The target was Mod(Mdg4)-h53.6, a protein from mosquitoes of the Culex pipiens complex, and the sequence used may be just one of its domains. The site combined several strands with neighbouring loops and offered a mix of aromatic, aliphatic and charged side chains.

Target sequence: MWYERELQFIENRRGGFSLKYRGYLFTTERRYNNTVNWVCNKNSNSKLRCPARCVTQGNRMIKFGKRRHNHGAVYGVVAKLPVEK

The binder was a 116-residue nanobody (VHH), numbered here sequentially along the chain rather than by an antibody scheme.

Starting design: EVQLVESGGGLVQAGGSLRLFCAASGFNVSDDDMAWLRQAPGKRREWVALILGENIIFYADSVKDRFTISRDNAKNTVSLQMNSLKPEDTAIYFCARQKGNERALWGQGTQVTVSS

The predicted pose of the binder on its target:
Amino acid sequence: MWYERELQFIENRRGGFSLKYRGYLFTTERRYNNTVNWVCNKNSNSKLRCPARCVTQGNRMIKFGKRRHNHGAVYGVVAKLPVEK
Amino acid sequence: EVQLVESGGGLVQAGGSLRLFCAASGFNVSDDDMAWLRQAPGKRREWVALILGENIIFYADSVKDRFTISRDNAKNTVSLQMNSLKPEDTAIYFCARQKGNERALWGQGTQVTVSS
Repeated sequence: MWYERELQFIENRRGGFSLKYRGYLFTTERRYNNTVNWVCNKNSNSKLRCPARCVTQGNRMIKFGKRRHNHGAVYGVVAKLPVEK
Repeated sequence: EVQLVESGGGLVQAGGSLRLFCAASGFNVSDDDMAWLRQAPGKRREWVALILGENIIFYADSVKDRFTISRDNAKNTVSLQMNSLKPEDTAIYFCARQKGNERALWGQGTQVTVSS
């Protein structure tokens, strides 16, 4: 199911960009025309191998994969949040 | 050797417009993800606009509808058109390139100062 959301990004440790959603971080996995497939940053963690994925279409549409995160939300990356406390 | 060089910064009055340019060498801007970020004095660097792949574009909420990112493949540049500028847009603006798992490439930045 597709949802309309305001998508947020933060700088990651490589100086590139991660998609942030509700305290989870995603990196690009694959791109096709106006869609991007994302995988959780913790997918590359050898202990977690987090299988969570999502797809964005254009700049506001997001669809979540069936596999859930196998870890809690993480704010350990120094992030530039669009909303300041 | 790959490089990014920002230009077009300067002093402008609130409500004015400015166009920033990012000249790339050693790679084609059409092949990679490109972004503008900014850092205001005393603050952390924040993303402004992002082109993923060919034409998937995102803007930070604070600049949406005022800034436009674009690509000029013939000149191998990425630009940022900034309209309706506000004093809070004052920052050093950086151009960045992301290619797969490689370390991102950054320019040295161009200063934008918006006076009230």

None of these binders was made or assayed; all structures and binding effects are predictions.

At the start, the nanobody's CDR2 lay against target Leu7, Phe9 and Trp38, while CDR3 ran along target Arg14 to Phe17. The framework also took part, including a salt bridge from binder Arg45 to target Glu11. Each variant was built on the working design, the best so far, and compared with it.

## Variant 1: position 58

Isoleucine in place of Phe58 was computed to bind more weakly. This CDR2 phenylalanine had rested against target Leu7, Phe9 and Asn59, and the variant could not be placed reliably on the target. Isoleucine is also hydrophobic, but it probably lacked the reach and flat face to cover that patch.

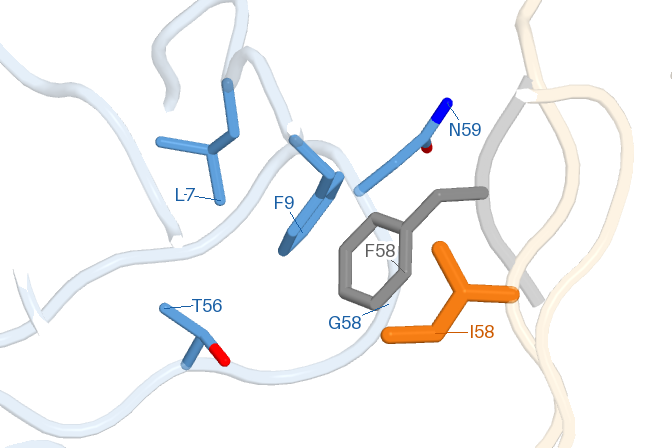
Isoleucine in place of binder Phe58 near target Leu7, Phe9 and Asn59, with the old side chain gray, the new one orange and target residues blue. Here and below, any dashes link polar atoms that lie close in one sampled model; the text counts only contacts that most of the models share.

## Variant 2: position 56

With leucine in place of Ile56, predicted binding was on par with the working design. This CDR2 side chain moved from target Asn34 and Thr35 to target Gly58, apparently trading one modest contact surface for another.

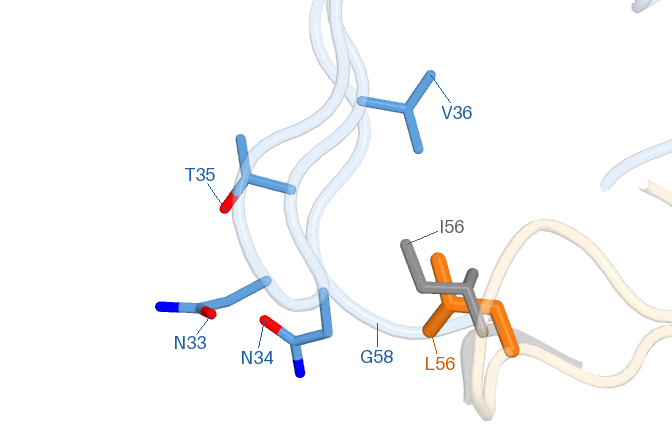
Leucine in place of binder Ile56, with target Asn34, Thr35 and Gly58.

## Variant 3: position 56

According to the model, methionine in place of Ile56 probably left affinity unaltered. The longer, flexible chain kept target Asn34 and Thr35 and added Val36, while binder Leu37 gained contact with target Glu11. Extra contact did not translate into a better design, so Ile56 stayed.

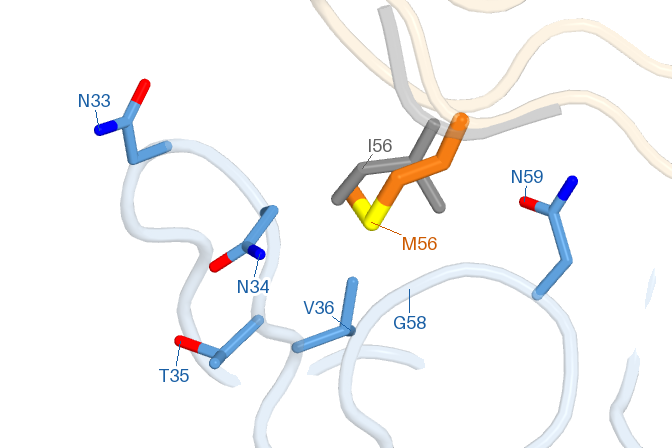
Methionine in place of binder Ile56, with target Asn34, Thr35 and Val36.

## Variant 4: position 58

Threonine in place of Phe58 brought a decline in predicted affinity. No dependable binding geometry emerged. A small, polar side chain would be a poor substitute for a ring lying against target Leu7 and Phe9.

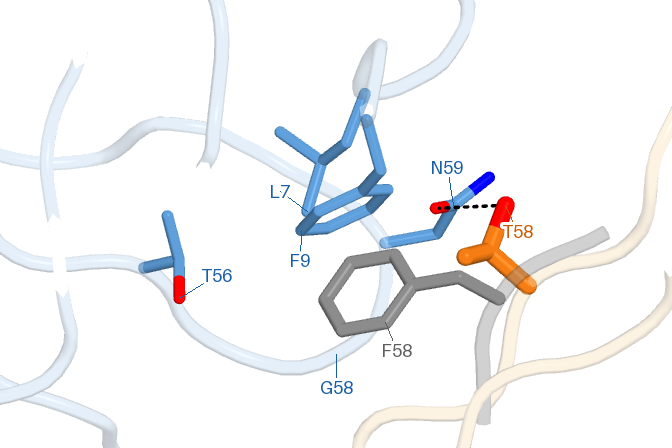
Threonine in place of binder Phe58, with target Leu7, Phe9 and Asn59.

## Variant 5: positions 58 and 101

Leucine in place of Phe58, together with serine in place of Asn101, gave weaker computed binding and an uncertain placement. Asn101, in CDR3, had hydrogen-bonded to target Arg14 through its own backbone, which serine could in principle also do. The missing ring at 58 was the likelier cause, though the mutations were not separated.

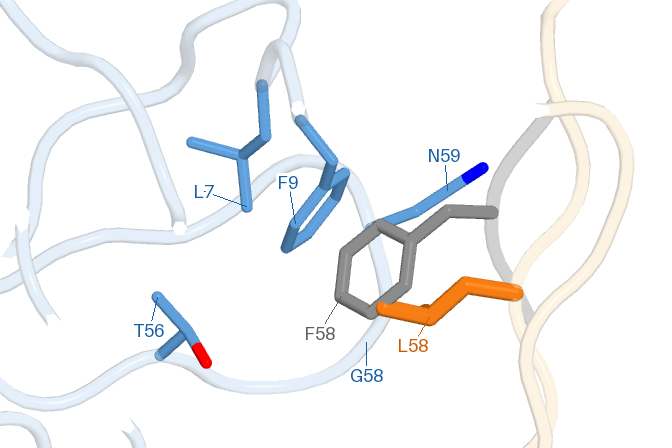
Leucine in place of binder Phe58, with target Leu7, Phe9 and Asn59.

## Variant 6: position 98

Modelled binding with phenylalanine in place of Gln98 matched the working design. In CDR3, the ring touched target Gly15, Gly16 and Phe17 but gave up glutamine's hydrogen bond to the Phe17 backbone. Binder Trp47 and Leu52 replaced Ala35 and Leu37 against that phenylalanine, and binder Ala104 lost its backbone bond to target Arg14. Gains and losses seemed to cancel.

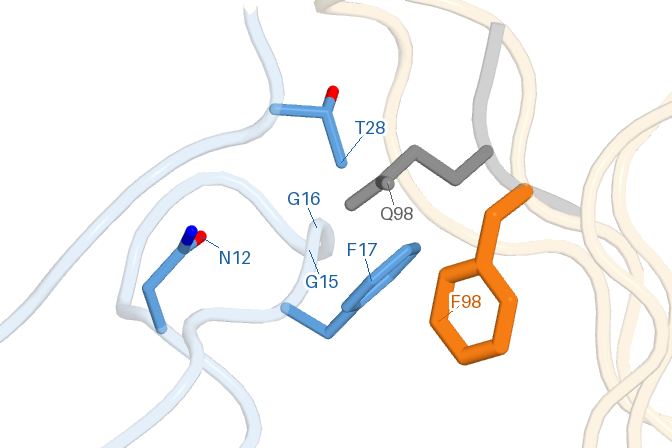
Phenylalanine in place of binder Gln98, with target Gly15, Gly16 and Phe17.

## Variant 7: position 101

The model suggested that glutamine in place of Asn101 did not change affinity. That would fit a residue that bonded to target Arg14 through its backbone. However, the variant's position on the target was uncertain, so contacts could not confirm this explanation.

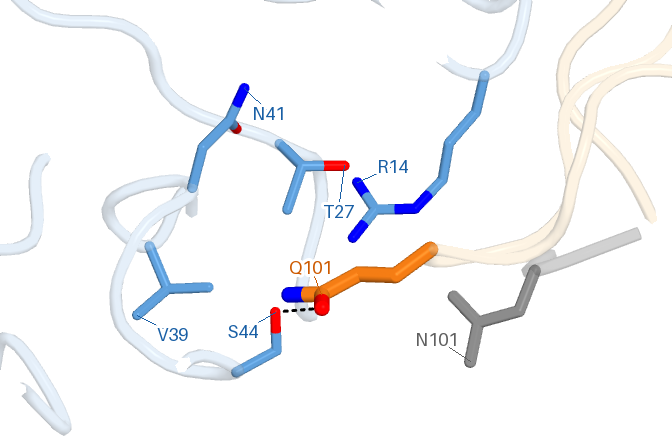
Glutamine in place of binder Asn101, with target Arg14, Val39 and Asn41.

## Variant 8: position 57

Leucine in place of Ile57 produced no real shift in predicted affinity. This CDR2 residue went from grazing target Asn59 to bonding with it through the binder backbone. Binder Leu52 gained target Phe17, but Ala35 and Leu37 lost it, and binder Gln98 left target Gly16. The interface appeared rearranged without net benefit.

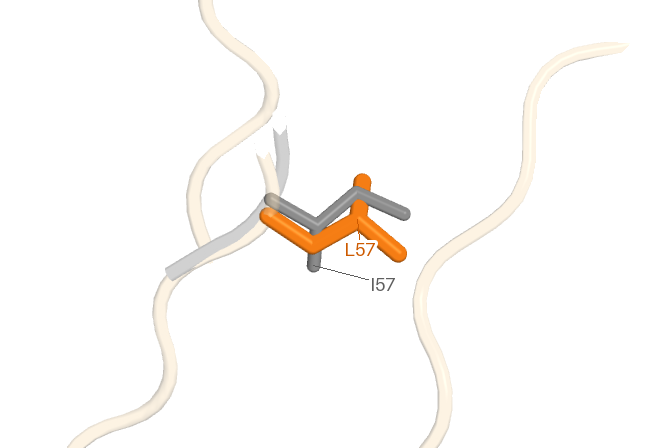
Leucine in place of binder Ile57, with no target residue close enough to be drawn.

## Variant 9: position 52

For proline in place of Leu52, the computation gave weaker binding. The CDR2 leucine had leaned on target Trp38, and the variant found no well-defined pose. Proline is shorter and restricts the backbone, so it may have both removed that contact and distorted the loop.

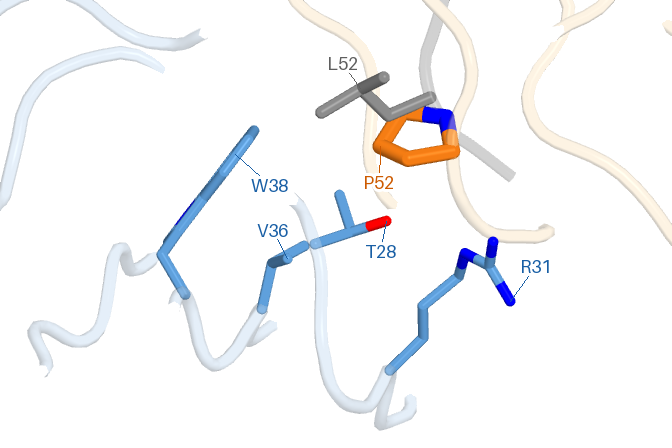
Proline in place of binder Leu52, with target Val36 and Trp38.

## Variant 10: positions 50 and 52

With tyrosine in place of Leu50 and phenylalanine in place of Leu52, predicted binding was worse than the working design's. Leu50 had contacted target Phe9 and Phe17, and Leu52 target Trp38. The new complex was unresolved. The larger rings may have crowded this already aromatic surface, but neither could be blamed individually.

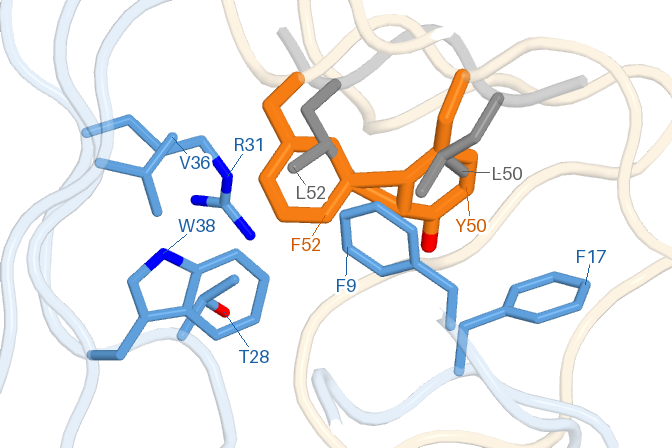
Tyrosine in place of binder Leu50 and phenylalanine in place of Leu52, with target Phe9, Phe17 and Trp38.

## Variant 11: positions 58 and 104

Threonine in place of Phe58 with serine in place of Ala104 probably lowered affinity, according to the model, and left the pose in doubt. Ala104, in CDR3, had touched target Gly15 and paired its backbone with target Arg14. Thr58 had already been unfavourable alone, so serine evidently did not rescue it.

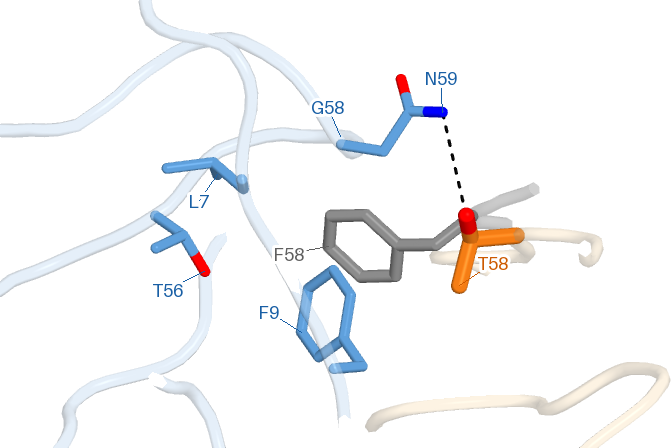
Threonine in place of binder Phe58, with target Leu7, Phe9 and Asn59.

## Variant 12: position 28

Predicted affinity held steady with threonine in place of Asn28. Neither residue at this CDR1 position kept consistent contact with the target, which plausibly explained the tolerance. Elsewhere, binder Asp33 and Leu52 gained contact with target Phe17 and binder Leu37 lost it.

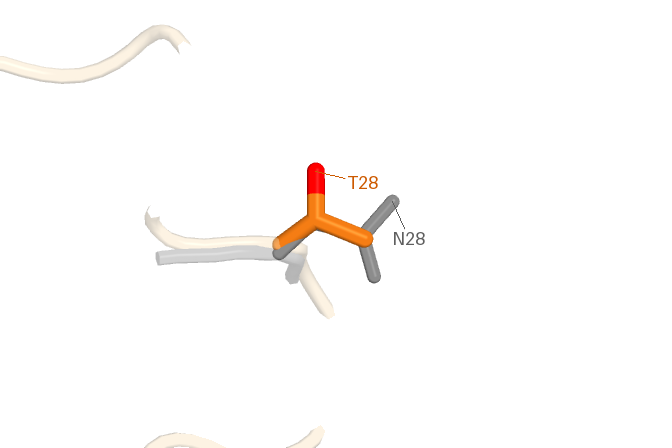
Threonine in place of binder Asn28, with no target residue close enough to be drawn.

## Variant 13: positions 58 and 59

Tryptophan in place of Phe58, combined with isoleucine in place of Tyr59, was computed to bind far more tightly. Trp58 retained target Leu7, Phe9 and Asn59 and added a hydrogen bond to the Leu7 backbone. Unlike phenylalanine, tryptophan carries an NH donor in its ring system. Tyr59 had made no lasting contact, whereas the Ile59 backbone bonded to target Asn59.

Binder Trp47 switched its hydrogen bond from the backbone of target Phe9 to that of Ile10 and also lay against Ile10. Binder Asp33 gained target Phe17 as Leu37 lost it, and binder Gln98 left target Gly16. A broad ring with new backbone bonds plausibly seated CDR2 better, although credit could not be divided between the mutations. Both were carried forward in the new working design.

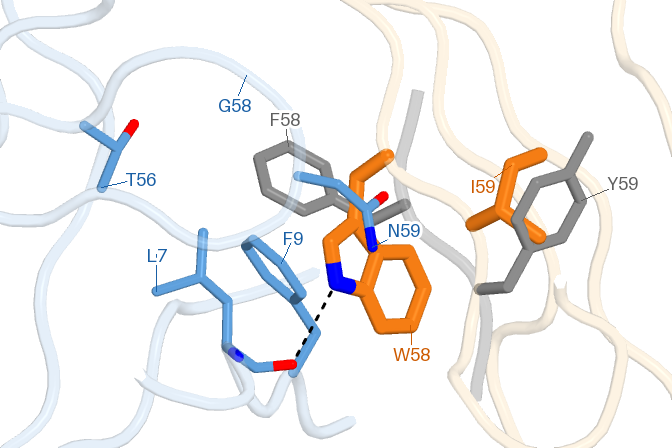
Tryptophan in place of binder Phe58 and isoleucine in place of Tyr59, with target Leu7, Phe9 and Asn59.

## Variant 14: positions 56 and 101

After glutamate in place of Ile56 and serine in place of Asn101, modelled binding was far worse than the working design's, with no trustworthy pose. Ile56 had been lying along target Asn33 to Val36, and Asn101 had bonded to target Arg14. Since uncharged replacements at 56 had been tolerated, partly burying a charge there may have been costly. A contribution from serine could not be excluded.

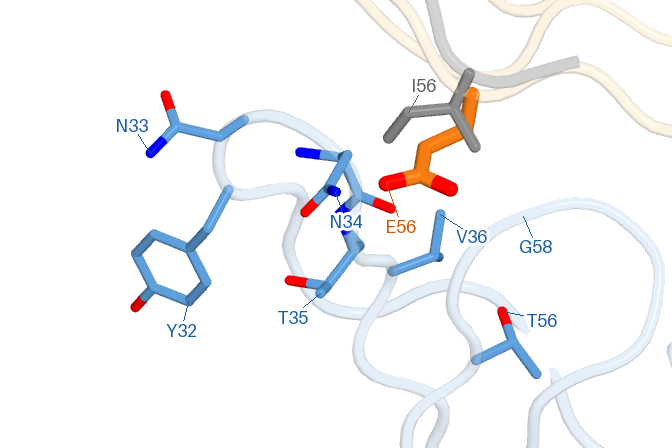
Glutamate in place of binder Ile56, laid onto the earlier design's pose, with target Asn33 to Val36.

## Variant 15: positions 57 and 104

The model indicated that leucine in place of Ile57 plus arginine in place of Ala104 sharply lowered affinity. The variant had no settled placement. Ile57 had only brushed target Gly58 and Asn59, and leucine had been neutral there in the earlier background. Suspicion therefore fell on arginine, a long, positive residue where alanine had fitted against target Gly15 and bonded to the backbone of the likewise positive Arg14.

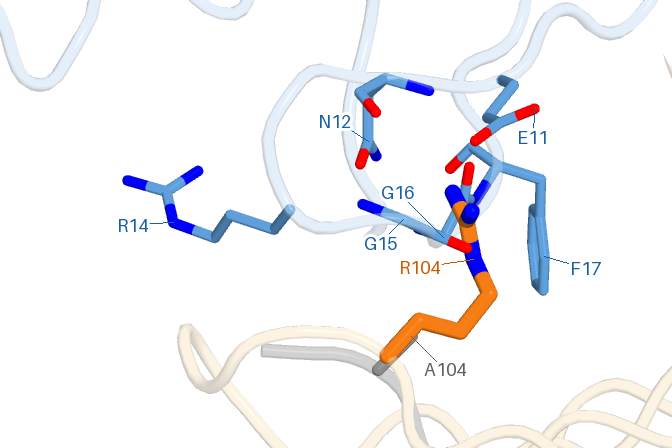
Arginine in place of binder Ala104, laid onto the earlier design's pose, with target Arg14 and Gly15.

## Variant 16: position 29

Isoleucine in place of Val29 improved predicted affinity over the working design. Neither residue at this CDR1 position made sustained target contact. Binder Ile56 exchanged target Thr35 for Arg31, and binder Trp106 stopped packing against target Gly15. These shifts did not clearly explain the gain, though the larger side chain may have supported the loop from within. Ile29 joined the working design.

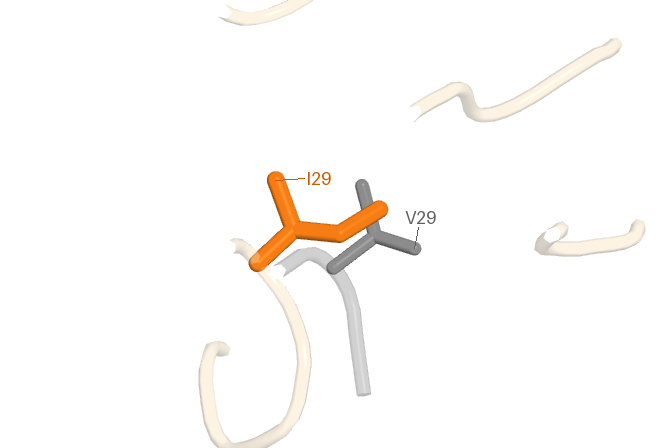
Isoleucine in place of binder Val29, with no target residue close enough to be drawn.

## Variant 17: positions 52 and 102

Histidine in place of Leu52, with valine in place of Glu102, gave much weaker computed binding and no reliable complex. Leu52 had by now nestled among target Phe17, Val36 and Trp38, while Glu102, in CDR3, had only skimmed target Arg14. A polar ring probably suited that hydrophobic cluster poorly, although losing a negative charge near Arg14 may also have mattered.

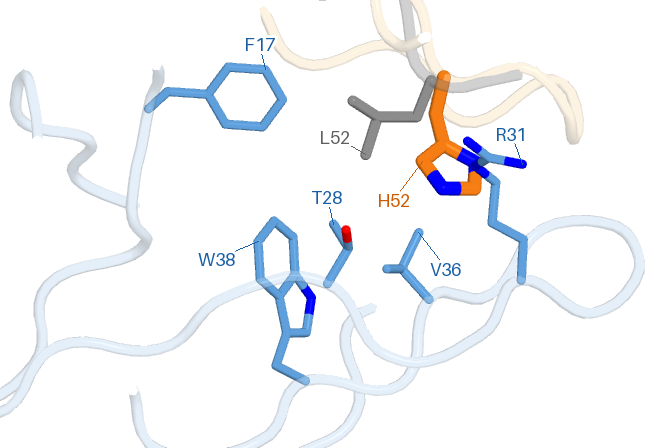
Histidine in place of binder Leu52, laid onto the earlier design's pose, with target Phe17, Val36 and Trp38.

## The final design and what the target wants

The best design was variant 16, carrying Ile29, Trp58 and Ile59. It was predicted to bind far better than the start, with moderate confidence in the interface.

Final design: EVQLVESGGGLVQAGGSLRLFCAASGFNISDDDMAWLRQAPGKRREWVALILGENIIWIADSVKDRFTISRDNAKNTVSLQMNSLKPEDTAIYFCARQKGNERALWGQGTQVTVSS

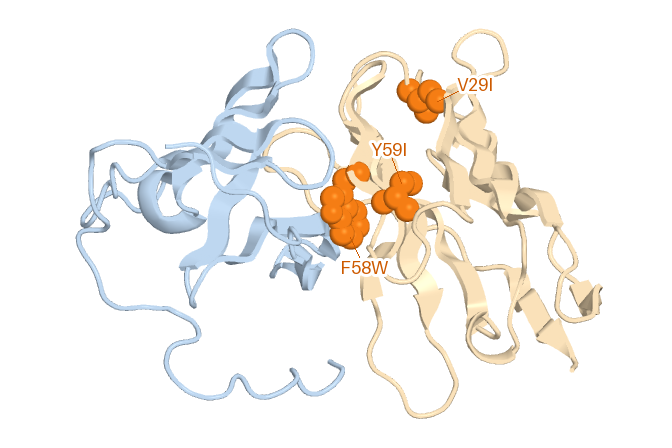
The final complex, with the target pale blue, the binder pale orange and side chains that differ from the start as orange spheres.

The predictions favoured a large aromatic at binder position 58 over target Leu7 and Phe9, ideally tryptophan paired with Ile59, so that CDR2 also bonded to target Leu7 and Asn59. They favoured keeping leucines at 50 and 52 against target Phe9, Phe17 and Trp38, an uncharged hydrophobic residue at 56, and isoleucine at 29, away from the interface.

Around this core, binder Trp47, Gln98, Arg103, Ala104 and Trp106 hydrogen-bonded to the target backbone between Ile10 and Phe17. Binder Asp33, Arg45 and Asp61 formed salt bridges with target Arg31, Glu11 and Arg60, respectively, although Asp61 also sat near the like-charged target Glu6. Most of these positions were never varied, so their importance rested on modelled contacts alone.

The predictions argued against smaller, non-aromatic residues at 58 and proline at 52. Less certainly, because they came only in paired mutations, they also disfavoured aromatic rings at 50 or 52, glutamate at 56 and arginine at 104.